A binder to this site on tungsten-containing formylmethanofuran dehydrogenase 2 subunit G, from Euryarchaeota, faces a mixed chemical problem. The mostly helical surface sets a tryptophan and aliphatic side chains among polar groups, so an antibody Fv must cover nonpolar patches while making up for the hydrogen bonds to water that it displaces.

Target sequence: MVKIVIHEERCHGCGNCVIACPVNACNSPNVWGGKGPEDGEDVVIKVVNGTVSVINEDLCEACMTCELACPVDAIEIKT

Starting Fv: VH: QVQLQESGPGLVKPSQTLSLTCSFSGFSSSSRYAAIGWIRQPSGKGLEWLAYIFGNGITYYNPSLKSRLTISKDTSKNQVSLKITSVTAADTAVYFCARDYYRALGYWGQGTLVTVSS VL: DIQMTQSTSSLSASVGDRVTITCRASQRYEYFLAWYQQKPGKAVKLLIYYIKILHSGVPSRFSGSGSGTDYTLTISSLQQEDFATYFCQQSLVLPPTFGQGTKLEIK

Predicted complex (target, then binder):
């Protein structure tokens, strides 16, 4: 079971983790253009109101790429 | 471990359809979002990405060739196929399949040469 | 499309040399830059992904760096087996694109 932990106090909404997620990229064409996903797409994480939020935790495959992309350690994947 | 192997016709005549198959092993189809891609390299030239197919069936194509490309998969055989219609001499190249991993092509086949010639 | 340019098409060096190979993107981007090694008759090898992360089994003499538009691959002490062609690749924006390659030759 994968758990995605967001430290919202550290997050400034840059979207690096959203763009880095391979599941997001597969399911959202905008992500392959370096843009945020659209509403209703089957993405793992998305910037909502200036911070990253978990949308579909079940889709996460625990690849840890989002952790590598975050400059402020605001996202953590626990398995 | 992860292995990929291309097979193709070797020689194809102009205007025909080029068909390629990638057989792979050593990675699970349980990751629906891992991709297999096709890349080609004309002799002495650079690499050109052609297409991706993901485990969930979603496909992406190089826009410069999109109308001529079809990528498909056969999950029961661990195979991915690429077709290129209406080939010309410009399609002569070594064709590679590779697995996308963290948005990089982590594992490649050896390549198969396809020559388009009358 | 993002174009990737490797301005040096070939480079001569000796075993033991420190070598750098450069790659420039046509626009700013980050994160998804990879380096590949190609030798004749062999499968292409991923060396580095995510600008600076070594792929499994890659010797520590290889390193990557860069940001914005300018990226480098460095070999700290060149070995006989390192004579090959090296390509950079961006995969942030479709289509993923490669540099033209830099052939590293024995001096």
């Amino acid at each position: 079971m994968v758990k995605i932990v967001i430290h919202e106090e550290r997050c400034h909404g840059c979207g690096n983790c959203v763009i880095a997620c391979p599941v997001n990229a597969c399911n959202s064409p905008n992500v392959w253009g370096g843009k945020g996903p659209e509403d209703g797409e089957d993405v793992v994480i998305k910037v909502v109101n200036g911070t990253v939020s978990v949308i579909n935790e079940d889709l996460c495959e625990a690849c840890m790429t989002c952790e590598l992309a975050c400059p402020v350690d605001a996202i953590e994947i626990k398995t | 471990q992860v292995q990929l192997q291309e097979s193709g016709p070797g020689l194809v005549k102009p205007s025909q359809t080029l068909s390629l198959t990638c057989s792979f092993s050593g990675f699970s189809s349980s990751s629906r979002y891992a991709a297999i891609g096709w890349i080609r390299q004309p002799s002495g030239k650079g690499l050109e990405w052609l297409a991706y197919i993901f485990g969930n069936g979603i496909t992406y194509y190089n826009p410069s060739l999109k109308s001529r490309l079809t990528i498909s998969k056969d999950t029961s055989k661990n195979q991915v196929s690429l077709k290129i219609t209406s080939v010309t001499a410009a399609d002569t190249a070594v064709y590679f399949c590779a697995r996308d991993y963290y948005r990089a092509l982590g594992y490649w086949g050896q390549g198969t040469l396809v020559t388009v010639s009358s | 499309d993002i174009q990737m340019t490797q301005s040096t098409s070939s480079l001569s060096a000796s075993v033991g040399d420190r070598v750098t190979i450069t790659c420039r993107a046509s626009q700013r981007y980050e994160y998804f830059l990879a380096w590949y090694q190609q030798k004749p008759g062999k499968a292409v090898k991923l060396l580095i992904y995510y600008i600076k992360i070594l792929h499994s089994g890659v010797p520590s003499r290889f390193s990557g760096s860069g940001s914005g538009t300018d990226y480098t691959l460095t070999i700290s002490s060149l070995q006989q087996e390192d004579f090959a062609t090296y390509f950079c690749q961006q995969s942030l924006v479709l289509p993923p694109t490669f540099g033209q390659g830099t052939k590293l030759e024995i001096k």

Every structure and binding effect here is computed by a model, and none is measured. Numbering is sequential along each chain. Binder residues are marked heavy or light, and all others belong to the target. Each variant is compared with the parent sequence, the best design up to that point.

## Variant 1

Heavy I58, in CDR-H2, grazes target C26. Is heavy I58R predicted to weaken or strengthen the binder's grip?

Prediction: Neither; the grip is essentially unchanged, and the parent sequence stays. The arginine rests against C26 and hydrogen-bonds to its backbone, while heavy Y60 bonds to the A25 backbone. These bonds may only repay the cost of shedding water.

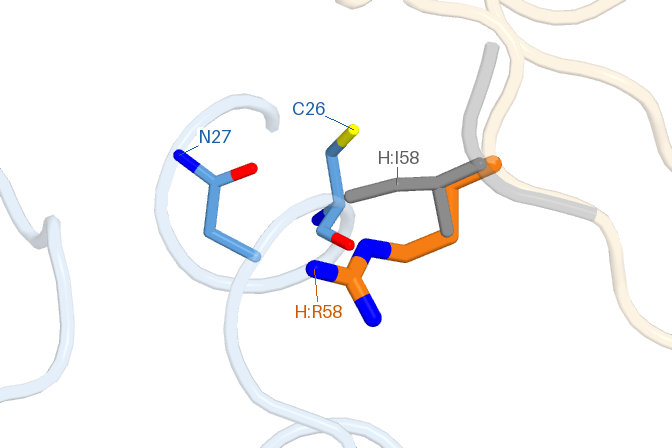
Heavy I58R is shown with the old side chain gray, the new one orange, and target C26 and N27 blue. Throughout, dashed lines are the polar contacts of just the one model drawn; the text follows the consensus of the predictions, so the two can differ.

## Variant 2

Heavy I58 grazes target C26, light H55 has no stable contact, and light V93 lies against G33. Does heavy I58D + light H55Q + light V93E show enhanced predicted affinity?

Prediction: No, greatly diminished, and the edits are dropped. The model cannot place this binder reliably, so there are no contacts to explain the loss or single out an edit.

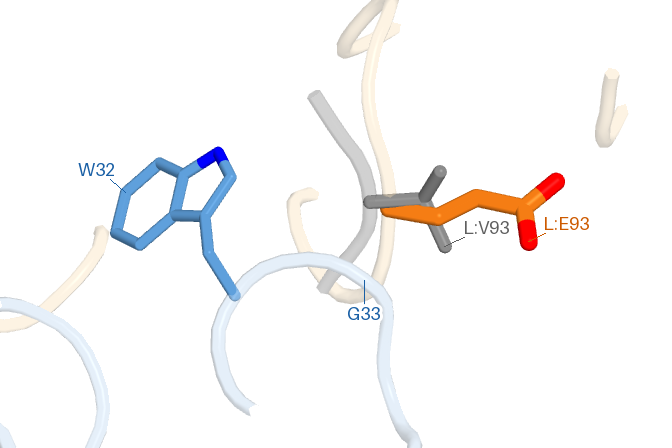
Light V93E is shown with target W32 and G33.

## Variant 3

Heavy Y102 contacts target C63 and T65, while light Y50 covers T65, L68 and A69. Should heavy Y102W + light Y50F go into the affinity-maturation round?

Prediction: Optional; modelled binding seems unaffected, and the parent sequence stays. The tryptophan keeps both partners, while the phenylalanine keeps only L68. Retaining aromatic rings may be enough, though opposing effects could also cancel.

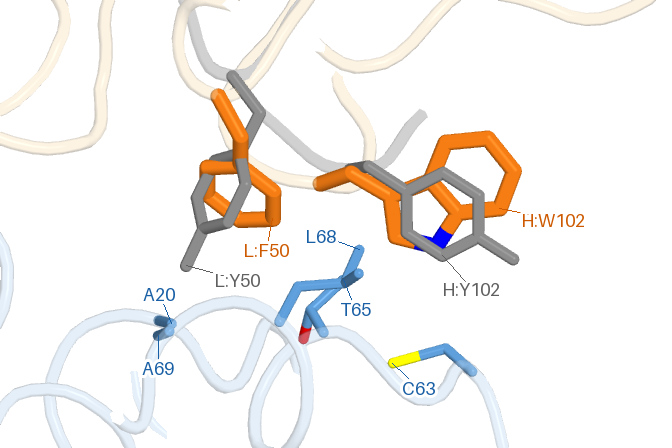
Heavy Y102W + light Y50F is shown with target C63, T65, L68 and A69.

## Variant 4

In CDR-L3, light V93 meets target G33, and light P96 has no lasting contact. How does computed binding shift, if at all, with light V93E + light P96L?

Prediction: It shifts upward, and both edits carry forward. The glutamate still meets G33, and the leucine brushes W32. Heavy Y102 and light Y49 gain L68, while heavy Y102 loses its packing against C63 and light Y50 against T65. Replacing proline may let the loop settle differently, but neither edit is tested alone.

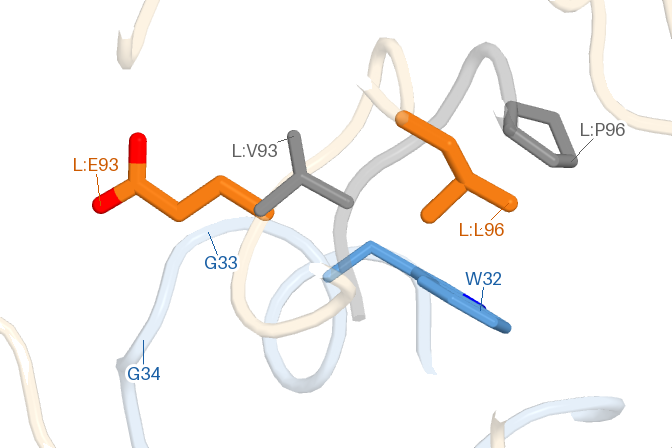
Light V93E + light P96L is shown with target W32, G33 and G34.

## Variant 5

Heavy Y60 now hydrogen-bonds to the target's C26 backbone and contacts P29 and W32, while light S91 skims W32. Does predicted binding get worse or better with heavy Y60L + light S91G?

Prediction: Worse, most likely, so neither edit is kept. The leucine retains only W32, and the glycine has no stable contact. Losing tyrosine's reach and hydroxyl is a plausible cause, though glycine may also loosen CDR-L3.

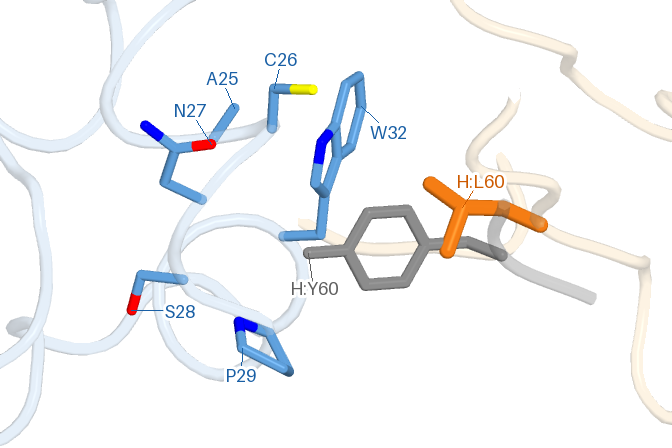
Heavy Y60L is shown with target C26, P29 and W32.

## Variant 6

Heavy F54 lies against target A25 and C26, and heavy N56 grazes C26 and N27. Relative to the parent sequence, would heavy F54V + heavy N56M be expected to raise or lower binding?

Prediction: Lower it, most likely, and the pair is dropped. The valine contacts W32 instead, the methionine finds no steady partner, and heavy Y60 loses its C26 bond and P29 contact. CDR-H2 appears to fit this helical stretch less closely.

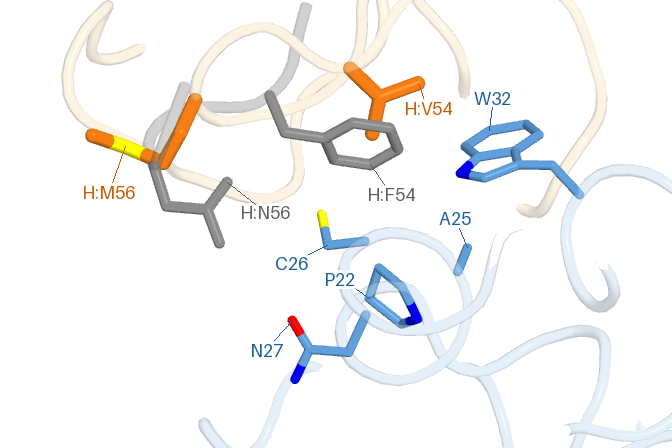
Heavy F54V + heavy N56M is shown with target A25, C26, N27 and W32.

## Variant 7

In the current parent sequence, heavy I58 sits against target C26. Does heavy I58R weaken or strengthen the modelled grip in this setting?

Prediction: Neither, and the edit is left out. The arginine keeps the C26 contact, light L92 gains G34, and light Y49 loses L68. Arginine's hydrocarbon stem may simply stand in for isoleucine.

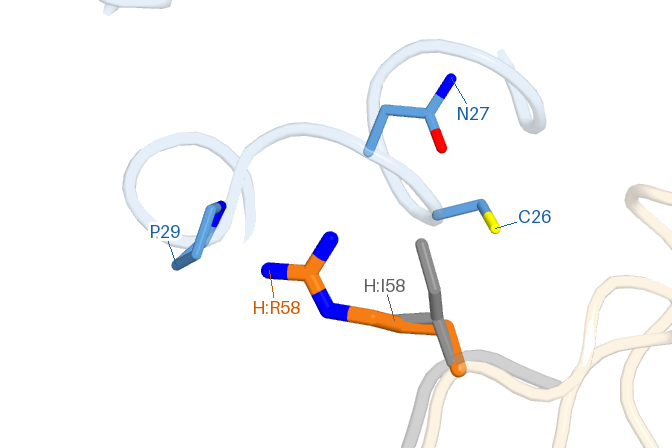
Heavy I58R is shown with target C26, N27 and P29.

## Variant 8

Light Y31, in CDR-L1, contacts target N16 and A69 and hydrogen-bonds to the L68 backbone. Does light Y31I show enhanced predicted affinity over the parent sequence?

Prediction: Yes, enhanced, and the edit is kept. Isoleucine gives up the bond but holds N16 and A69. Light Y50 gains a bond to the T65 backbone, and light L92 reaches I19. The smaller side chain may allow neighbouring loops to seat more closely.

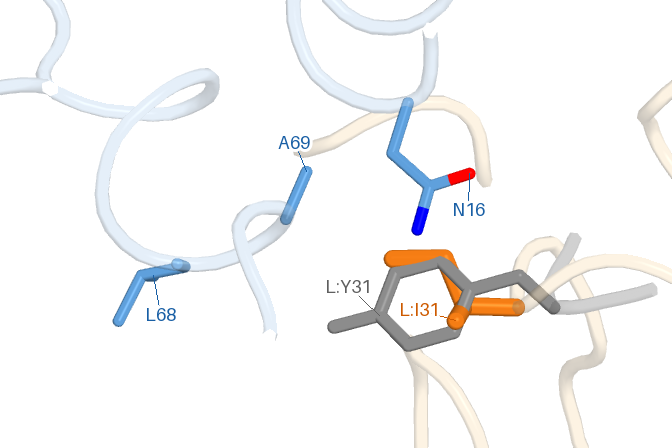
Light Y31I is shown with target N16, L68 and A69.

## Variant 9

Heavy Y33, in CDR-H1, spans target P22, V23, C26 and E61, and heavy I58 touches C26. Should heavy Y33M + heavy I58L go into the affinity-maturation round?

Prediction: No; it seems to undermine modelled binding severely. The methionine keeps only P22 and E61, the leucine just skims C26, and heavy Y60 loses its C26 bond. A flexible chain probably cannot replace the broad ring, although the leucine may share the blame.

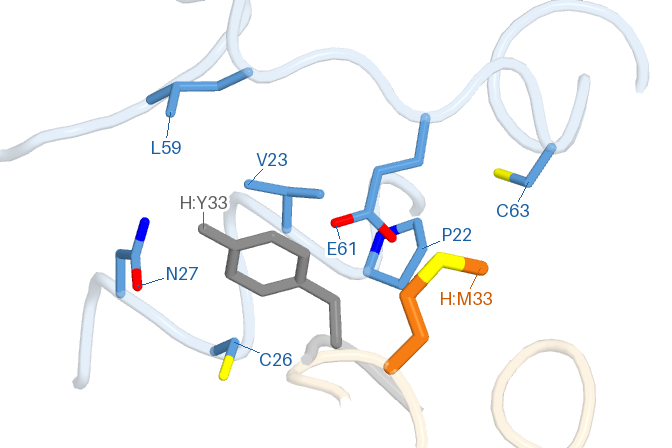
Heavy Y33M is shown with target P22, V23, C26 and E61.

## Variant 10

In CDR-L2, light K52 has no stable contact, and light I53 rests on target L68. How does computed binding shift, if at all, with light K52S + light I53N?

Prediction: It doesn't shift appreciably, and the parent sequence stays. The serine remains unengaged, and the asparagine only brushes L68. This edge of the interface seems to tolerate small polar residues.

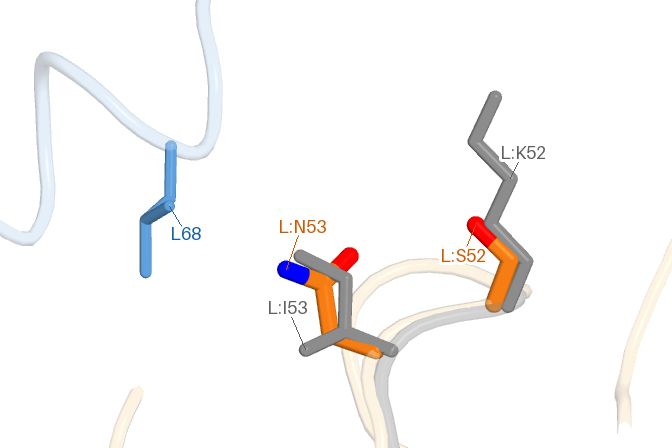
Light K52S + light I53N is shown with target L68.

## Variant 11

Heavy A34 has no lasting contact, light E30 grazes target N16, and light I31 meets N16 and A69. Does predicted binding get worse or better with heavy A34L + light E30D + light I31Y?

Prediction: Much worse, most likely, and none is kept. The tyrosine bonds to N16 and contacts I19, while the other new residues do not engage. Heavy Y33 loses its packing against P22, heavy R103 against I19, and light F32 against N16. Undoing light Y31I probably contributes, and the larger leucine may disturb CDR-H1.

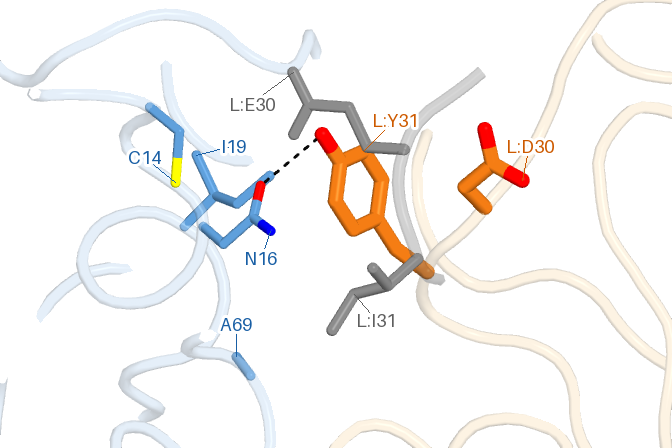
Light E30D + light I31Y is shown with target N16, I19 and A69.

## Variant 12

Heavy F54 contacts target C26. Light Y50 hydrogen-bonds to the side chain and backbone of T65 and covers L68 and A69. Would heavy F54V + light Y50V be expected to raise or lower binding?

Prediction: Lower it sharply, most likely, so the parent sequence stays. The valines merely graze C26 and L68, respectively, and the T65 bonds disappear. Valine seems too short to replace these rings, though their separate contributions are unresolved.

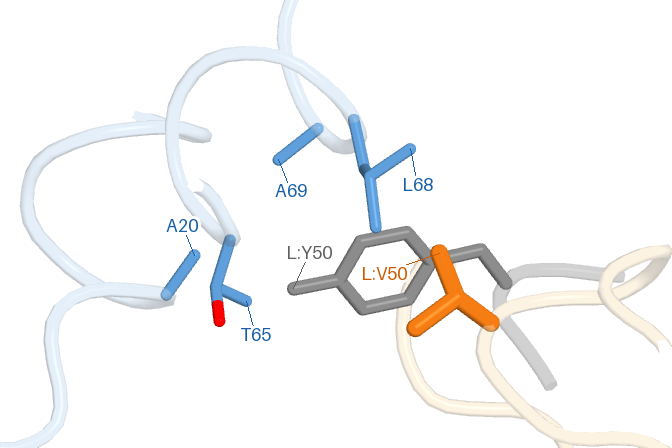
Light Y50V is shown with target T65, L68 and A69.

## Variant 13

Heavy I36 has no stable contact, heavy I58 lies against target C26, and light E30 skims N16. Does heavy I36D + heavy I58R + light E30S weaken or strengthen the predicted grip?

Prediction: It strengthens it, and all three edits carry forward. The arginine contacts P29 and bonds to the C26 backbone, where heavy N56 gains a bond and heavy Y60 loses one. Neither the aspartate nor the serine engages the target. Since heavy I58R alone is neutral in earlier backgrounds, the gain may depend on indirect effects or on the combination.

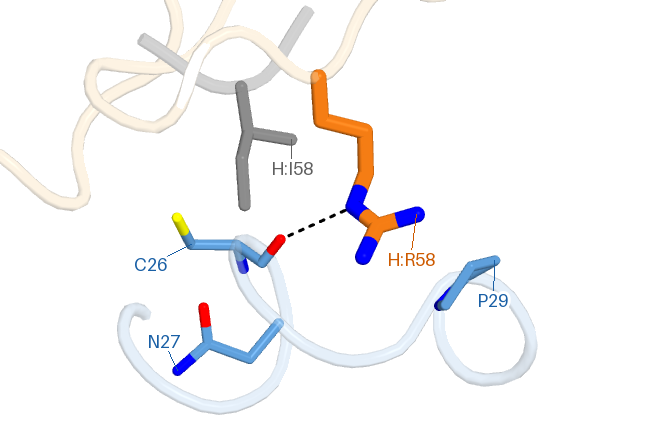
Heavy I58R is shown with target C26, N27 and P29.

## Variant 14

Heavy G55 and heavy G57, in CDR-H2, make no steady target contact, and neither does light H55. Does heavy G55I + heavy G57D + light H55Q show enhanced computed affinity?

Prediction: No, diminished, and the set is dropped. Only the isoleucine reaches the target, at C26, while heavy Y33 loses P22, V23 and C26. Replacing both glycines may reshape the loop and displace that ring.

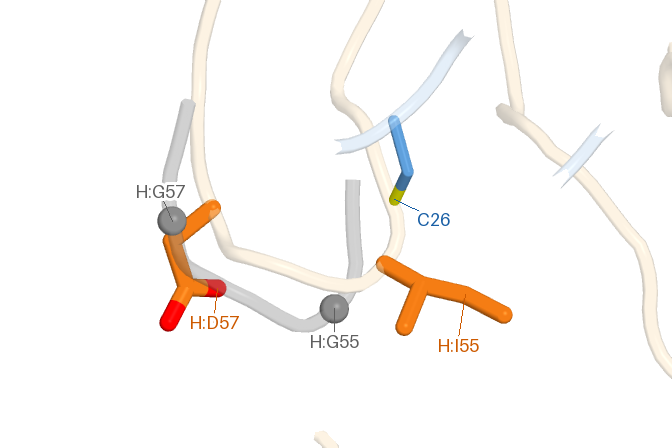
Heavy G55I + heavy G57D is shown with target C26.

## Variant 15

Heavy G55 has no lasting contact, and heavy D100, in CDR-H3, brushes target W32. Should heavy G55I + heavy D100E go into the affinity-maturation round?

Prediction: Yes; it seems to boost modelled binding, and both edits are kept. The glutamate settles against W32, and the isoleucine grazes C26. Heavy S31 gains P22 and a hydrogen bond to E61, while light Y50 bonds to T65. Glutamate's extra methylene may supply useful reach, but its effect is not isolated.

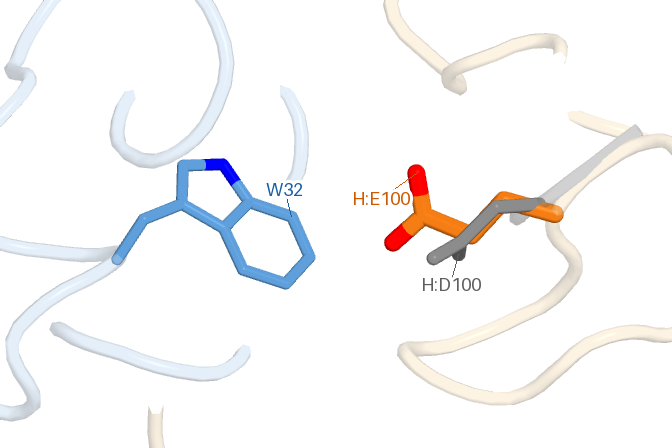
Heavy D100E is shown with target W32.

## Variant 16

Heavy S31, in CDR-H1, touches target P22 and hydrogen-bonds to E61. How does predicted binding shift, if at all, with heavy S31T?

Prediction: It shifts downward, so serine stays. Threonine loses both contacts despite retaining a hydroxyl. Its added methyl group probably prevents the close approach or orientation that the bond requires.

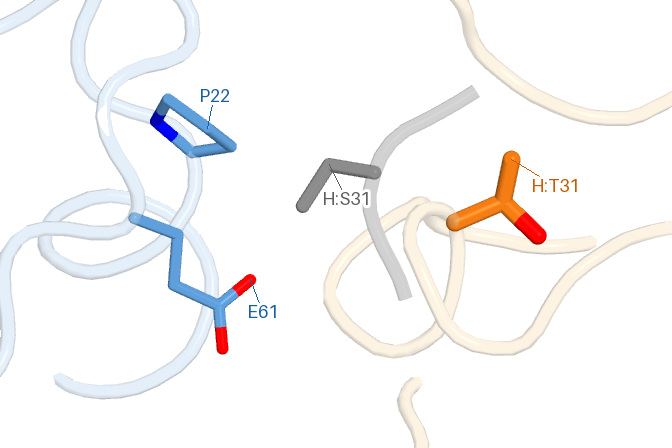
Heavy S31T is shown with target P22 and E61.

## Variant 17

Heavy E100 rests against target W32, and light E93 against G33. Does computed binding get worse or better with heavy E100D + light E93M?

Prediction: Far worse, most likely, and neither edit is kept. The methionine holds G33, but the aspartate only skims W32. Heavy S31 loses P22 and E61, and heavy Y33 loses P22. This fits a need for glutamate's length at heavy position 100, although removing the light-chain charge may also matter.

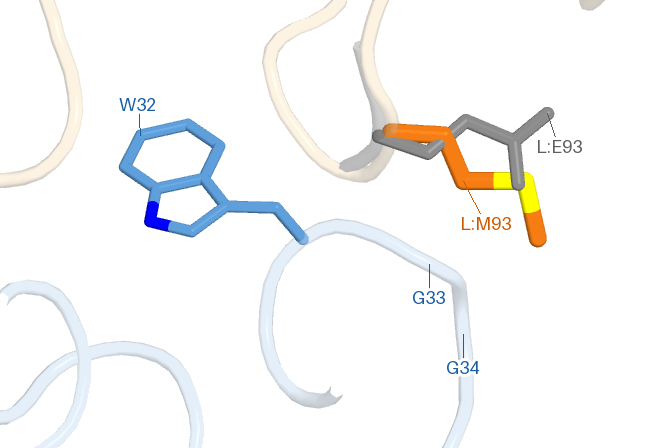
Light E93M is shown with target W32, G33 and G34.

## The resulting design

Variant 15 is the overall best, with predicted binding far better than the start and a confidently modelled interface. It carries heavy I36D + G55I + I58R + D100E and light E30S + Y31I + V93E + P96L.

Final Fv: VH: QVQLQESGPGLVKPSQTLSLTCSFSGFSSSSRYAADGWIRQPSGKGLEWLAYIFINGRTYYNPSLKSRLTISKDTSKNQVSLKITSVTAADTAVYFCAREYYRALGYWGQGTLVTVSS VL: DIQMTQSTSSLSASVGDRVTITCRASQRYSIFLAWYQQKPGKAVKLLIYYIKILHSGVPSRFSGSGSGTDYTLTISSLQQEDFATYFCQQSLELPLTFGQGTKLEIK

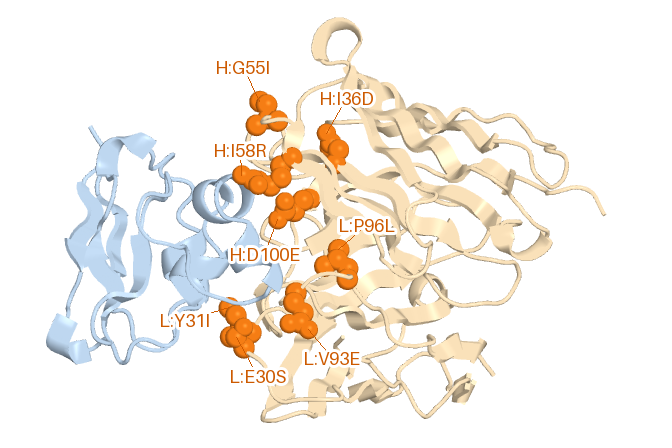
The whole final complex is shown with the target pale blue, the binder pale orange, and side chains that differ from the start as orange spheres.

## What this target wants

The predictions favor surrounding target W32 with aromatic rings, from heavy Y52, heavy F54 and heavy Y60, and with the long side chains of heavy E100 and heavy R103. Light L94 adds a backbone-to-backbone hydrogen bond to W32, and heavy R103 bonds to the backbones of I19 and V31.

Around target P22, C26 and E61, they favor a broad ring at heavy position 33 and a small serine at heavy position 31. Heavy N56 and heavy R58 offer hydrogen bonds to the C26 backbone, though the arginine alone brings no predicted gain.

On the light chain, they favor isoleucine over tyrosine at position 31, facing target N16 and A69, and an aromatic ring at position 50, over target L68. Light positions 52 and 53 appear tolerant.

They argue against threonine at heavy position 31. Less directly, because the edits come in groups, they also argue against shortening heavy E100 or replacing the rings of heavy Y33, heavy F54, heavy Y60 or light Y50 with aliphatic side chains. Overall, they favor side chains that fit while leaving their neighbours' contacts intact.